Student: What stands out at the site on this target, a Knr4/Smi1-like domain-containing protein from Sorangium cellulosum?

Tutor: A phenylalanine on a loop, which several side chains of the binder, a nanobody, gather around.

Student: Here is the target sequence: MERAEQALKCKLHPLHRRLLQEVGNGGFGPANGLIGLPGGKVDDDGRSVVELREQLFADPTGAGVPAQVVPLCDWGSGTWSCVDEDTGHVLMLDETGLTDTQISLHDWMADWVNGVLLAERLFTFEERSGINPFTKTPMIARLRSRPIGVPYRGRTS

And the starting nanobody, numbered sequentially along the chain: QVQLQESGGGLVQAGGSLRLSCTASGRGYSINIMGWFRQAPGKEREFVATVFIKSGSTDYADSVKGRFTISRDNAKNTVYLQMNSLKPEDTAVYYCAAEATDIFDPRGTGIYWGQGTQVTVSS

Predicted complex (target, then binder):
Amino acid sequence: MERAEQALKCKLHPLHRRLLQEVGNGGFGPANGLIGLPGGKVDDDGRSVVELREQLFADPTGAGVPAQVVPLCDWGSGTWSCVDEDTGHVLMLDETGLTDTQISLHDWMADWVNGVLLAERLFTFEERSGINPFTKTPMIARLRSRPIGVPYRGRTS
Amino acid sequence: QVQLQESGGGLVQAGGSLRLSCTASGRGYSINIMGWFRQAPGKEREFVATVFIKSGSTDYADSVKGRFTISRDNAKNTVYLQMNSLKPEDTAVYYCAAEATDIFDPRGTGIYWGQGTQVTVSS
């Protein structure tokens, strides 16, 4: 734990720490499961949360990685859940930046445990009517769109 | 979303063979169906072949039955179209397509298309 927090330059939120220590170092939770600290579950590219954060927030101009923001899981299509380790709020990262879901890590995990379809709470959806070219029947295509929430403001100054 | 990448197109003599490949990528989706469509200049896109990923069931357009074979490698999320006894009328851009469902939203089903690969059959 201490080595991972040193590499992240932040202290994990108490609930995040408990999840990784008491339930497991990743491999459970929403989406394809939490990505772990070094030694635990890695993402599809073999990264722990340490490497993943560095890559997701890399900025060639040197603008800072948000020190308190740590990835949680991969939703695919360039979208991740993250946590603000100071507040315990779940954030969503996509190509437009960070969105504060205003959902606590506690409630996010509770929803998953209770079988709630978290995607419905985290994303808007776009729907398009058309004909399925394989089956020749009407279909409504439904695609995940933008995260639901407000722009992330980070630490207050 | 699901991204599809075709390969294997090119120029071939009538009576020859080509094998097309299509690899699907994209985290968070389960692929239900993959297949091939083609579009010749000035014509509508037409169905060629399909495979249902779970069952392995296949279907073909009448114009290619007995000459084309679709197959899959589920470990690589890849389908192949083996095209034998090619004819000049098989000349077209061949498009890979997939029906895929968002594994995090079971109602989230869509149709995805590749950019196409040119097949030209000379007489």
């Amino acid at each position: 734990m201490e080595r991972a927090e040193q590499a992240l330059k932040c202290k994990l939120h108490p609930l995040h720490r408990r999840l990784l220590q008491e339930v497991g170092n990743g491999g459970f939770g929403p989406a394809n499961g939490l990505i772990g600290l070094p030694g635990g579950k890695v993402d599809d590219d073999g990264r722990s949360v340490v490497e993943l954060r560095e890559q997701l927030f890399a900025d060639p101009t040197g603008a800072g990685v948000p020190a308190q923001v740590v990835p949680l899981c991969d939703w695919g299509s360039g979208t991740w859940s993250c946590v603000d380790e100071d507040t315990g709020h779940v954030l969503m990262l996509d190509e437009t930046g960070l969105t504060d879901t205003q959902i606590s890590l506690h409630d996010w995990m509770a929803d998953w445990v209770n079988g709630v379809l978290l995607a419905e709470r985290l994303f808007t959806f776009e729907e398009r009517s058309g004909i399925n070219p394989f089956t020749k029947t009407p279909m409504i295509a439904r695609l995940r769109s933008r995260p639901i929430g407000v722009p992330y403001r980070g630490r207050t100054s | 979303q699901v991204q599809l990448q075709e390969s294997g197109g090119g120029l071939v003599q009538a009576g020859g063979s080509l094998r097309l490949s299509c690899t699907a990528s994209g985290r968070g989706y389960s692929i239900n169906i993959m297949g091939w469509f083609r579009q010749a200049p000035g014509k509508e896109r037409e169905f060629v072949a399909t495979v249902f990923i779970k069952s392995g069931s296949t279907d073909y357009a009448d114009s290619v039955k007995g000459r084309f074979t679709i197959s899959r490698d589920n470990a690589k999320n890849t389908v192949y179209l083996q095209m034998n006894s090619l004819k000049p009328e098989d000349t077209a851009v061949y498009y890979c397509a997939a029906e895929a469902t968002d594994i995090f939203d079971p109602r989230g089903t869509g149709i995805y298309w590749g950019q196409g690969t040119q097949v030209t059959v000379s007489s």

How do they meet?

Tutor: The structures and every change in binding here are predictions, not measurements. Binder Ile33, Phe37, Ala97, Glu99 and Ile111 surround that residue, target Phe134. The nanobody's CDR3 loop also runs along target Arg142, while Arg27 in CDR1 meets target Asp44, Asp45 and Asp74.

Student: G108T, in CDR3: keep or toss, binding-wise?

Tutor: Either; predicted binding is essentially unaffected, so the start remains the running best. Glycine only grazes target Arg142. Threonine hydrogen-bonds to it and rests against target Phe125 and Leu143, yet these contacts bring no clear gain.

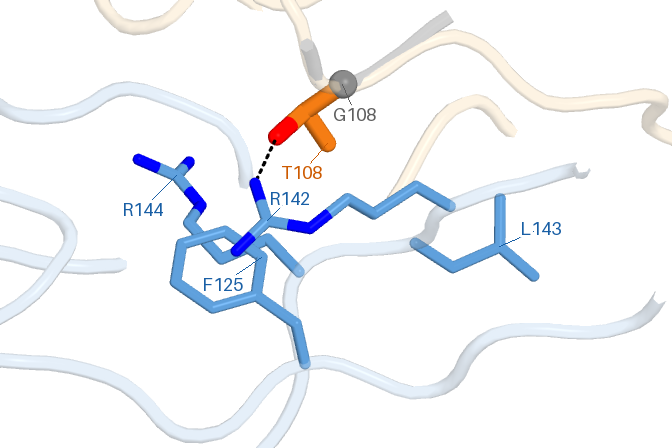
G108T near target Phe125, Arg142, Leu143 and Arg144, with the old side chain gray, the new one orange and target residues blue. These views use one predicted model apiece and draw its polar contacts as dashes; the text follows the consensus of the predictions, so the two can differ.

Student: Which direction does binding move with G108P?

Tutor: Sharply downward, in the prediction. Proline makes no lasting target contact. Binder Asp105 also leaves target Phe125, and binder Arg107 loses its salt bridge to target Glu120. The rigid ring probably distorts the loop.

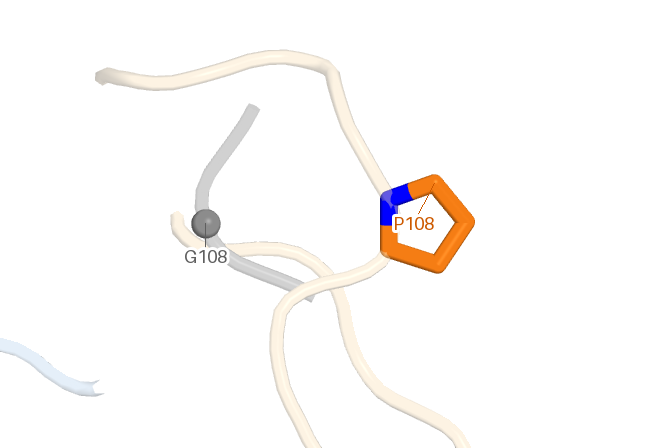
G108P, with the old binder laid onto the new pose and no target residue close enough to draw.

Student: Is binding lost with D105K, also in CDR3?

Tutor: Yes, predicted binding declines steeply. Aspartate pairs with target Arg142 but lies near the like-charged Glu120. Lysine pairs with Glu120 instead and still touches Phe125. A positive charge may sit badly so close to target Arg142 and binder Arg107.

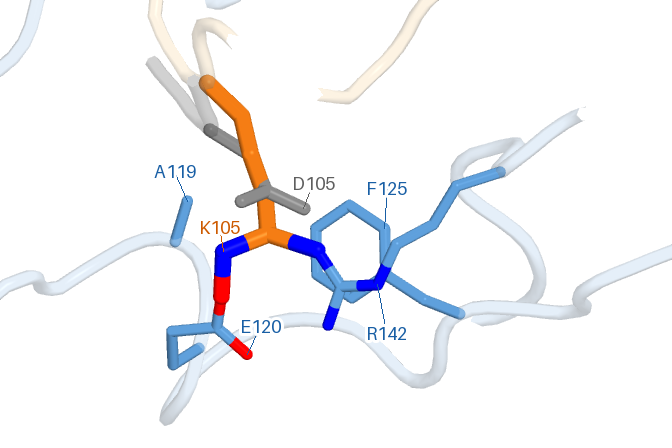
D105K near target Ala119, Glu120, Phe125 and Arg142.

Student: G108D: keep or toss?

Tutor: Toss; predicted binding is far worse. Aspartate might seem a natural partner for target Arg142, which glycine brushes, but the complex has no reliable modelled arrangement. Perhaps a charge is costly beside the hydrophobic target residues Phe125 and Leu143.

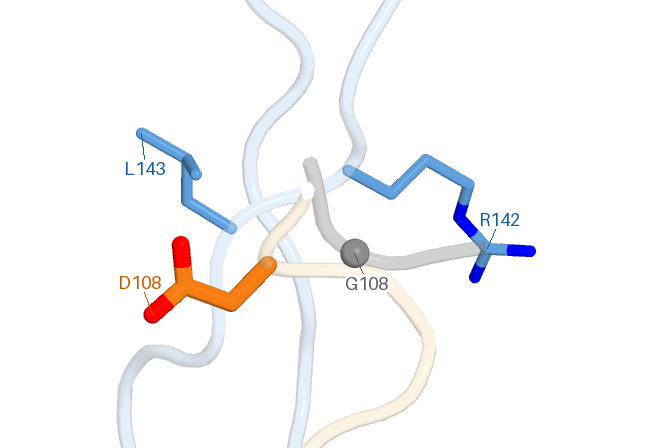
G108D near target Arg142 and Leu143.

Student: Which way does binding move with I33F+F104L, in CDR1 and CDR3?

Tutor: Far downward, as computed. Ile33 had rested on target Phe134, and Phe104 on target Ala31, Asn32 and Trp75. The new placement is too uncertain to read. Crowding at one patch or lost aromatic surface at the other could be responsible.

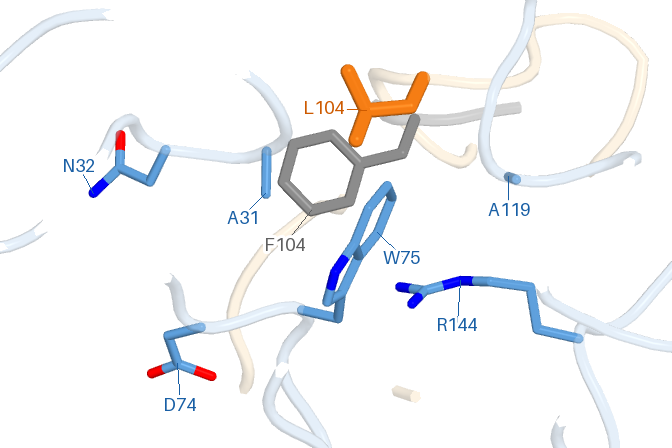
F104L near target Ala31, Asn32, Asp74, Trp75, Ala119 and Arg144.

Student: Is binding lost with F52Y, in CDR2?

Tutor: No, a gain is predicted, and this design becomes the running best. Phenylalanine has no persistent target contact, while tyrosine, with its added hydroxyl, just reaches target Thr135. So faint a touch hardly explains the gain.

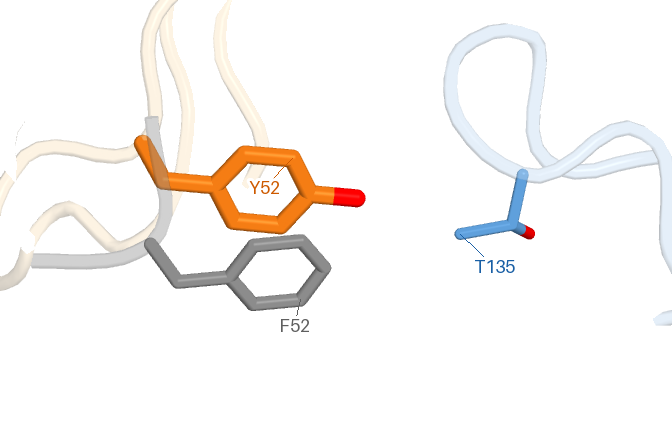
F52Y near target Thr135.

Student: G108Y on that design: keep or toss?

Tutor: Toss; modelled binding worsens greatly. Unlike glycine, tyrosine lies against target Phe125 and Arg142, and binder Arg107 gains contact with target Glu120. But binder Asp105 loses both Phe125 and its Arg142 salt bridge, and binder Gln1 loses a hydrogen bond to the backbone of target Arg144. The large ring seems to displace its neighbours.

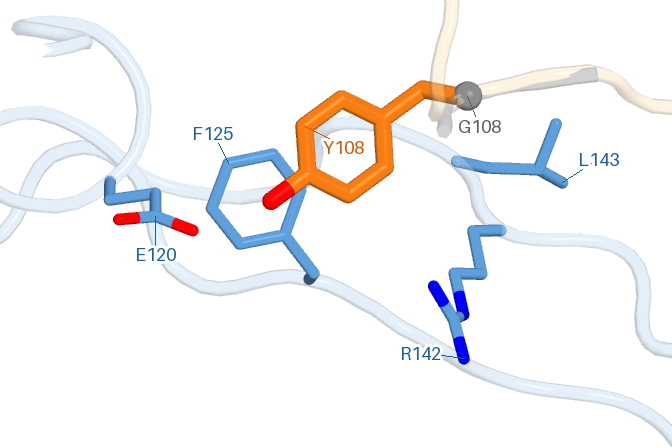
G108Y near target Glu120, Phe125, Arg142 and Leu143.

Student: Where does binding go with G108T, now alongside Tyr52?

Tutor: Nowhere; the prediction stays about flat and the running best stands. Threonine again adds a hydrogen bond to target Arg142 and contact with Phe125 and Leu143. Binder Asp105 shifts from target Phe125 to Ala119, binder Thr109 meets target Met139, and binder Arg107 loses its Glu120 salt bridge. These changes may cancel out.

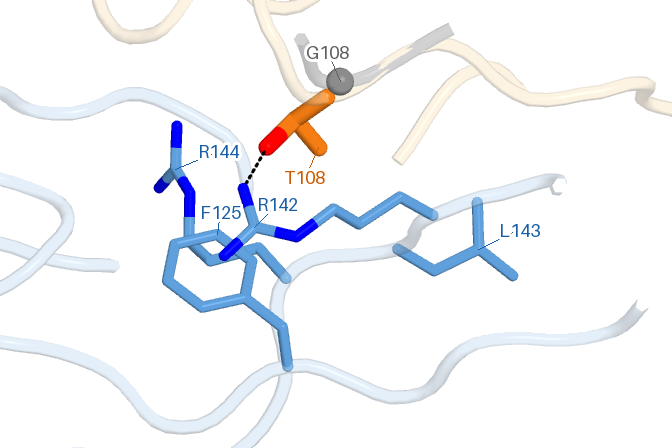
G108T near target Phe125, Arg142, Leu143 and Arg144.

Student: Is binding lost with R107S, in CDR3?

Tutor: Yes, it is predicted to decline. Arginine bridges to target Glu120 and lies along Arg142 despite their like charges. Serine offers only a hydrogen bond to Arg142. Since the previous design loses that bridge without net harm, the long side chain's packing may matter too.

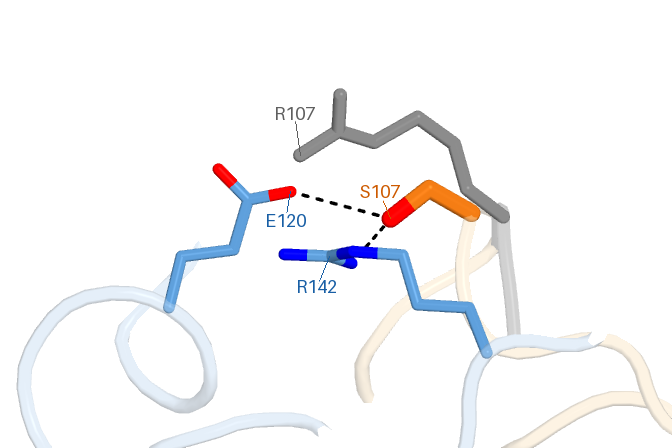
R107S near target Glu120 and Arg142.

Student: Y52G: keep or toss?

Tutor: Either; expected binding hardly changes, and Tyr52 stays. The light touch on target Thr135 disappears, while binder Thr50 reaches target Phe134. That might compensate, but the contacts leave it unclear why tyrosine beats phenylalanine and only matches glycine.

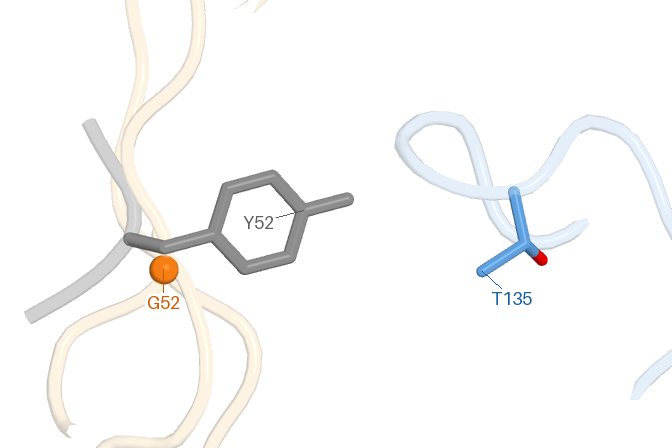
Y52G near target Thr135.

Student: Which direction does binding take with Y29F+D105Y, in CDR1 and CDR3?

Tutor: Neither; it is predicted to stay about level, so the pair is not carried forward. Phe29 still skims target Ser77 but no longer Arg144. Tyr105 gives up the Arg142 salt bridge and spreads over target Leu117, Glu120, Phe125 and Arg142, while binder Arg107 slips off Arg142. Broad packing may substitute for the charge pair, though the second swap blurs that reading.

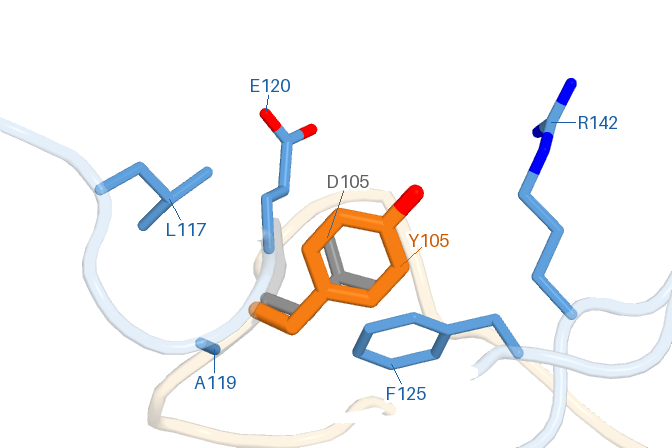
D105Y near target Leu117, Ala119, Glu120, Phe125 and Arg142.

Student: Is binding lost with G28K+I33P, both in CDR1?

Tutor: No, predicted binding improves, and both swaps enter the running best. Gly28 only brushes target Trp75, Gly76 and Arg144. Lysine forms a salt bridge with target Asp44, hydrogen-bonds to Asn32 and lies against Asp74, Trp75 and Gly76. Pro33 keeps isoleucine's contact with Phe134.

Elsewhere, binder Thr50 gains target Phe134 and binder Thr109 gains Met139. Binder Arg27 lets go of target Asp74 and Ser77 but escapes the like-charged Arg47. Lysine plausibly suits this acidic patch, though neither swap can be credited alone.

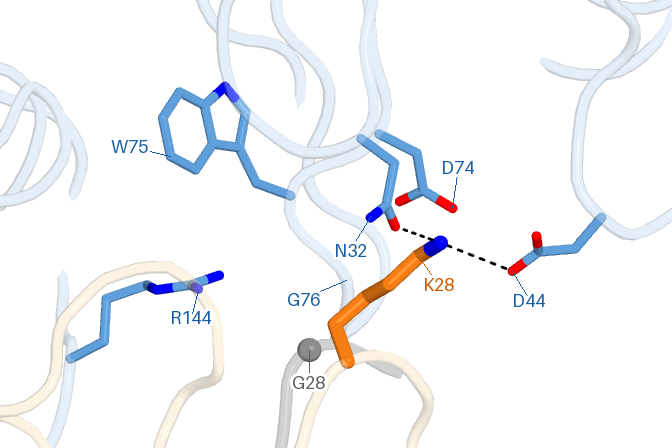
G28K near target Asn32, Asp44, Asp74, Trp75, Gly76 and Arg144.

Student: A97F, at the base of CDR3: keep or toss?

Tutor: Toss; computed binding falls a long way, and no dependable arrangement emerges. Alanine already touches target Phe134, so a bulky ring probably takes the space that residue needs.

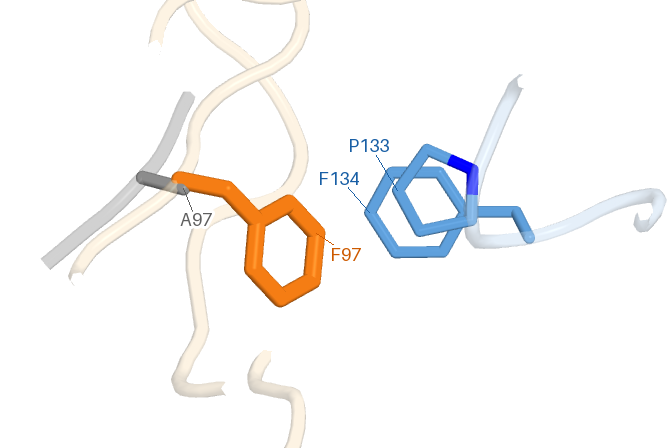
A97F near target Pro133 and Phe134.

Student: Which way does binding move with G110L, further along CDR3?

Tutor: It stays about flat in the prediction, so glycine remains. Glycine passes lightly by target Met139, Ala141 and Leu143, whereas leucine settles against Ala141, Arg142 and Leu143. Possibly offsetting this, binder Gln1 loses its hydrogen bond to target Arg144, and binder Lys28 its packing against target Asn32 and Trp75.

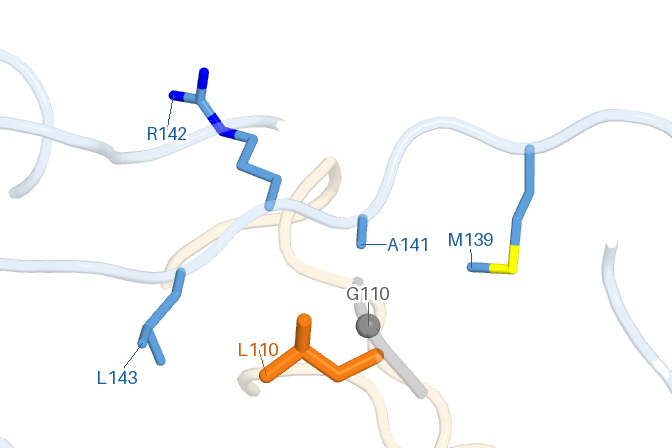
G110L near target Met139, Ala141, Arg142 and Leu143.

Student: Is binding lost with F104L+Y112P, both in CDR3?

Tutor: Yes, heavily, by prediction. Leu104 keeps target Ala31 and Trp75 but misses Asn32, and Pro112 lacks tyrosine's slight contact with target Leu143. Binder Lys28 also loses Asn32, and binder Arg27 is again near target Arg47. Both designs containing F104L fare badly, which casts suspicion on it, but proline could also disturb the backbone here.

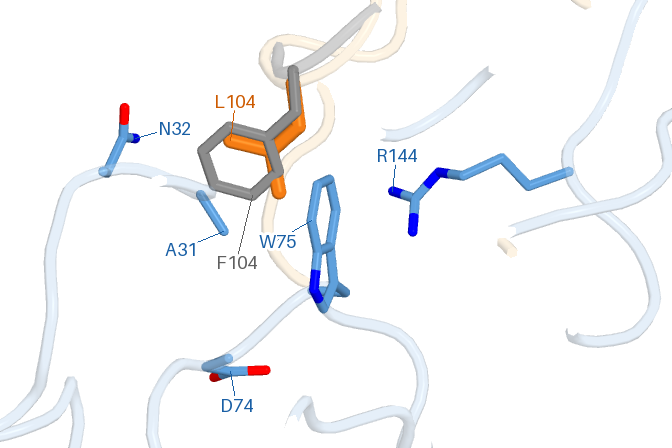
F104L near target Ala31, Asn32, Asp74, Trp75 and Arg144.

Student: T109I, in CDR3: keep or toss?

Tutor: Either; modelled binding is about the same, and threonine stays. Both residues touch target Met139 and make a backbone-to-backbone hydrogen bond with Arg142, which probably explains the tolerance. Binder Lys28 loses contact with target Trp75.

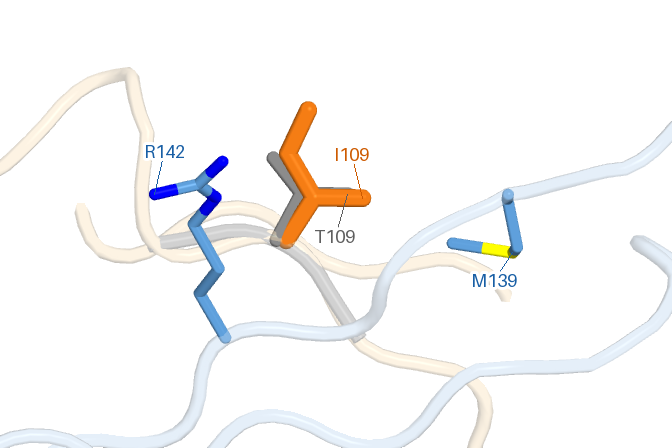
T109I near target Met139 and Arg142.

Student: Which direction does binding move with G108T, now with Lys28 and Pro33 present?

Tutor: Upward, in the prediction, making this the running best. Threonine again replaces glycine's glancing contact with a hydrogen bond to target Arg142 and packing against Phe125 and Leu143. Binder Lys28 loses target Trp75, and binder Thr109 loses Met139. Threonine's contacts resemble those in its neutral outings, so they don't explain why it helps only here.

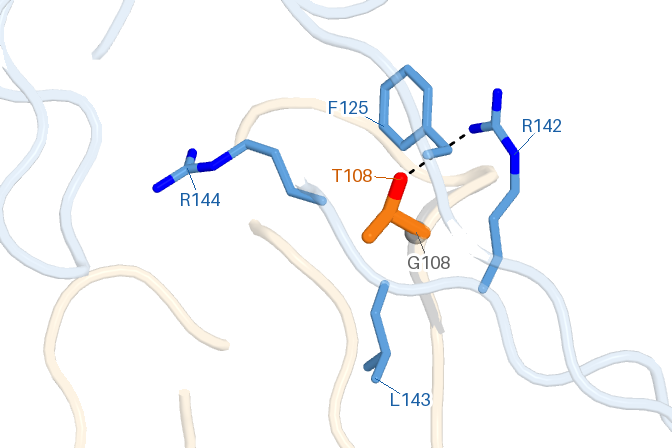
G108T near target Phe125, Arg142, Leu143 and Arg144.

Student: Which design is best overall?

Tutor: That one, carrying G28K+I33P+F52Y+G108T. It is predicted to bind far better than the start, with a confidently modelled interface.

Its sequence is: QVQLQESGGGLVQAGGSLRLSCTASGRKYSINPMGWFRQAPGKEREFVATVYIKSGSTDYADSVKGRFTISRDNAKNTVYLQMNSLKPEDTAVYYCAAEATDIFDPRTTGIYWGQGTQVTVSS

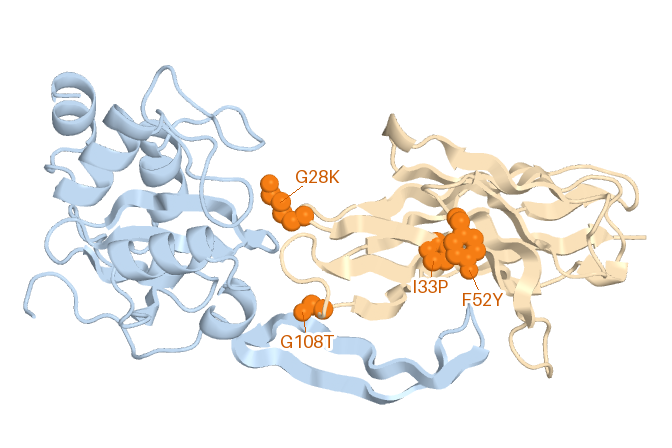
The whole final complex, with the target pale blue, the binder pale orange and side chains that differ from the start as orange spheres.

Student: So what does this target want from a binder?

Tutor: The predictions favor a snug cradle for target Pro133 and Phe134, built from binder Pro33, Phe37, Thr50, Ala97, Ile111 and Trp113, with Glu99 hydrogen-bonding to target Asn132. Position 97 appears to need a small side chain.

They favor positive side chains at binder 27 and 28 facing target Asp44 and Asp45, and retaining the aromatic Phe104 against target Trp75, though none of these is changed in isolation. Binder Asp102 pairs with target Arg144.

Around target Arg142, they favor aspartate or perhaps tyrosine at binder 105, arginine over serine at 107, and a backbone hydrogen bond from 109. Position 108 suits something small and uncharged, with threonine helping in one setting. Positions 109 and 110 tolerate hydrophobic swaps without gain.

They disfavor lysine at 105, phenylalanine at 97, and proline, aspartate or tyrosine at 108. Added contact is no guarantee of better predicted binding, especially when neighbouring residues lose theirs.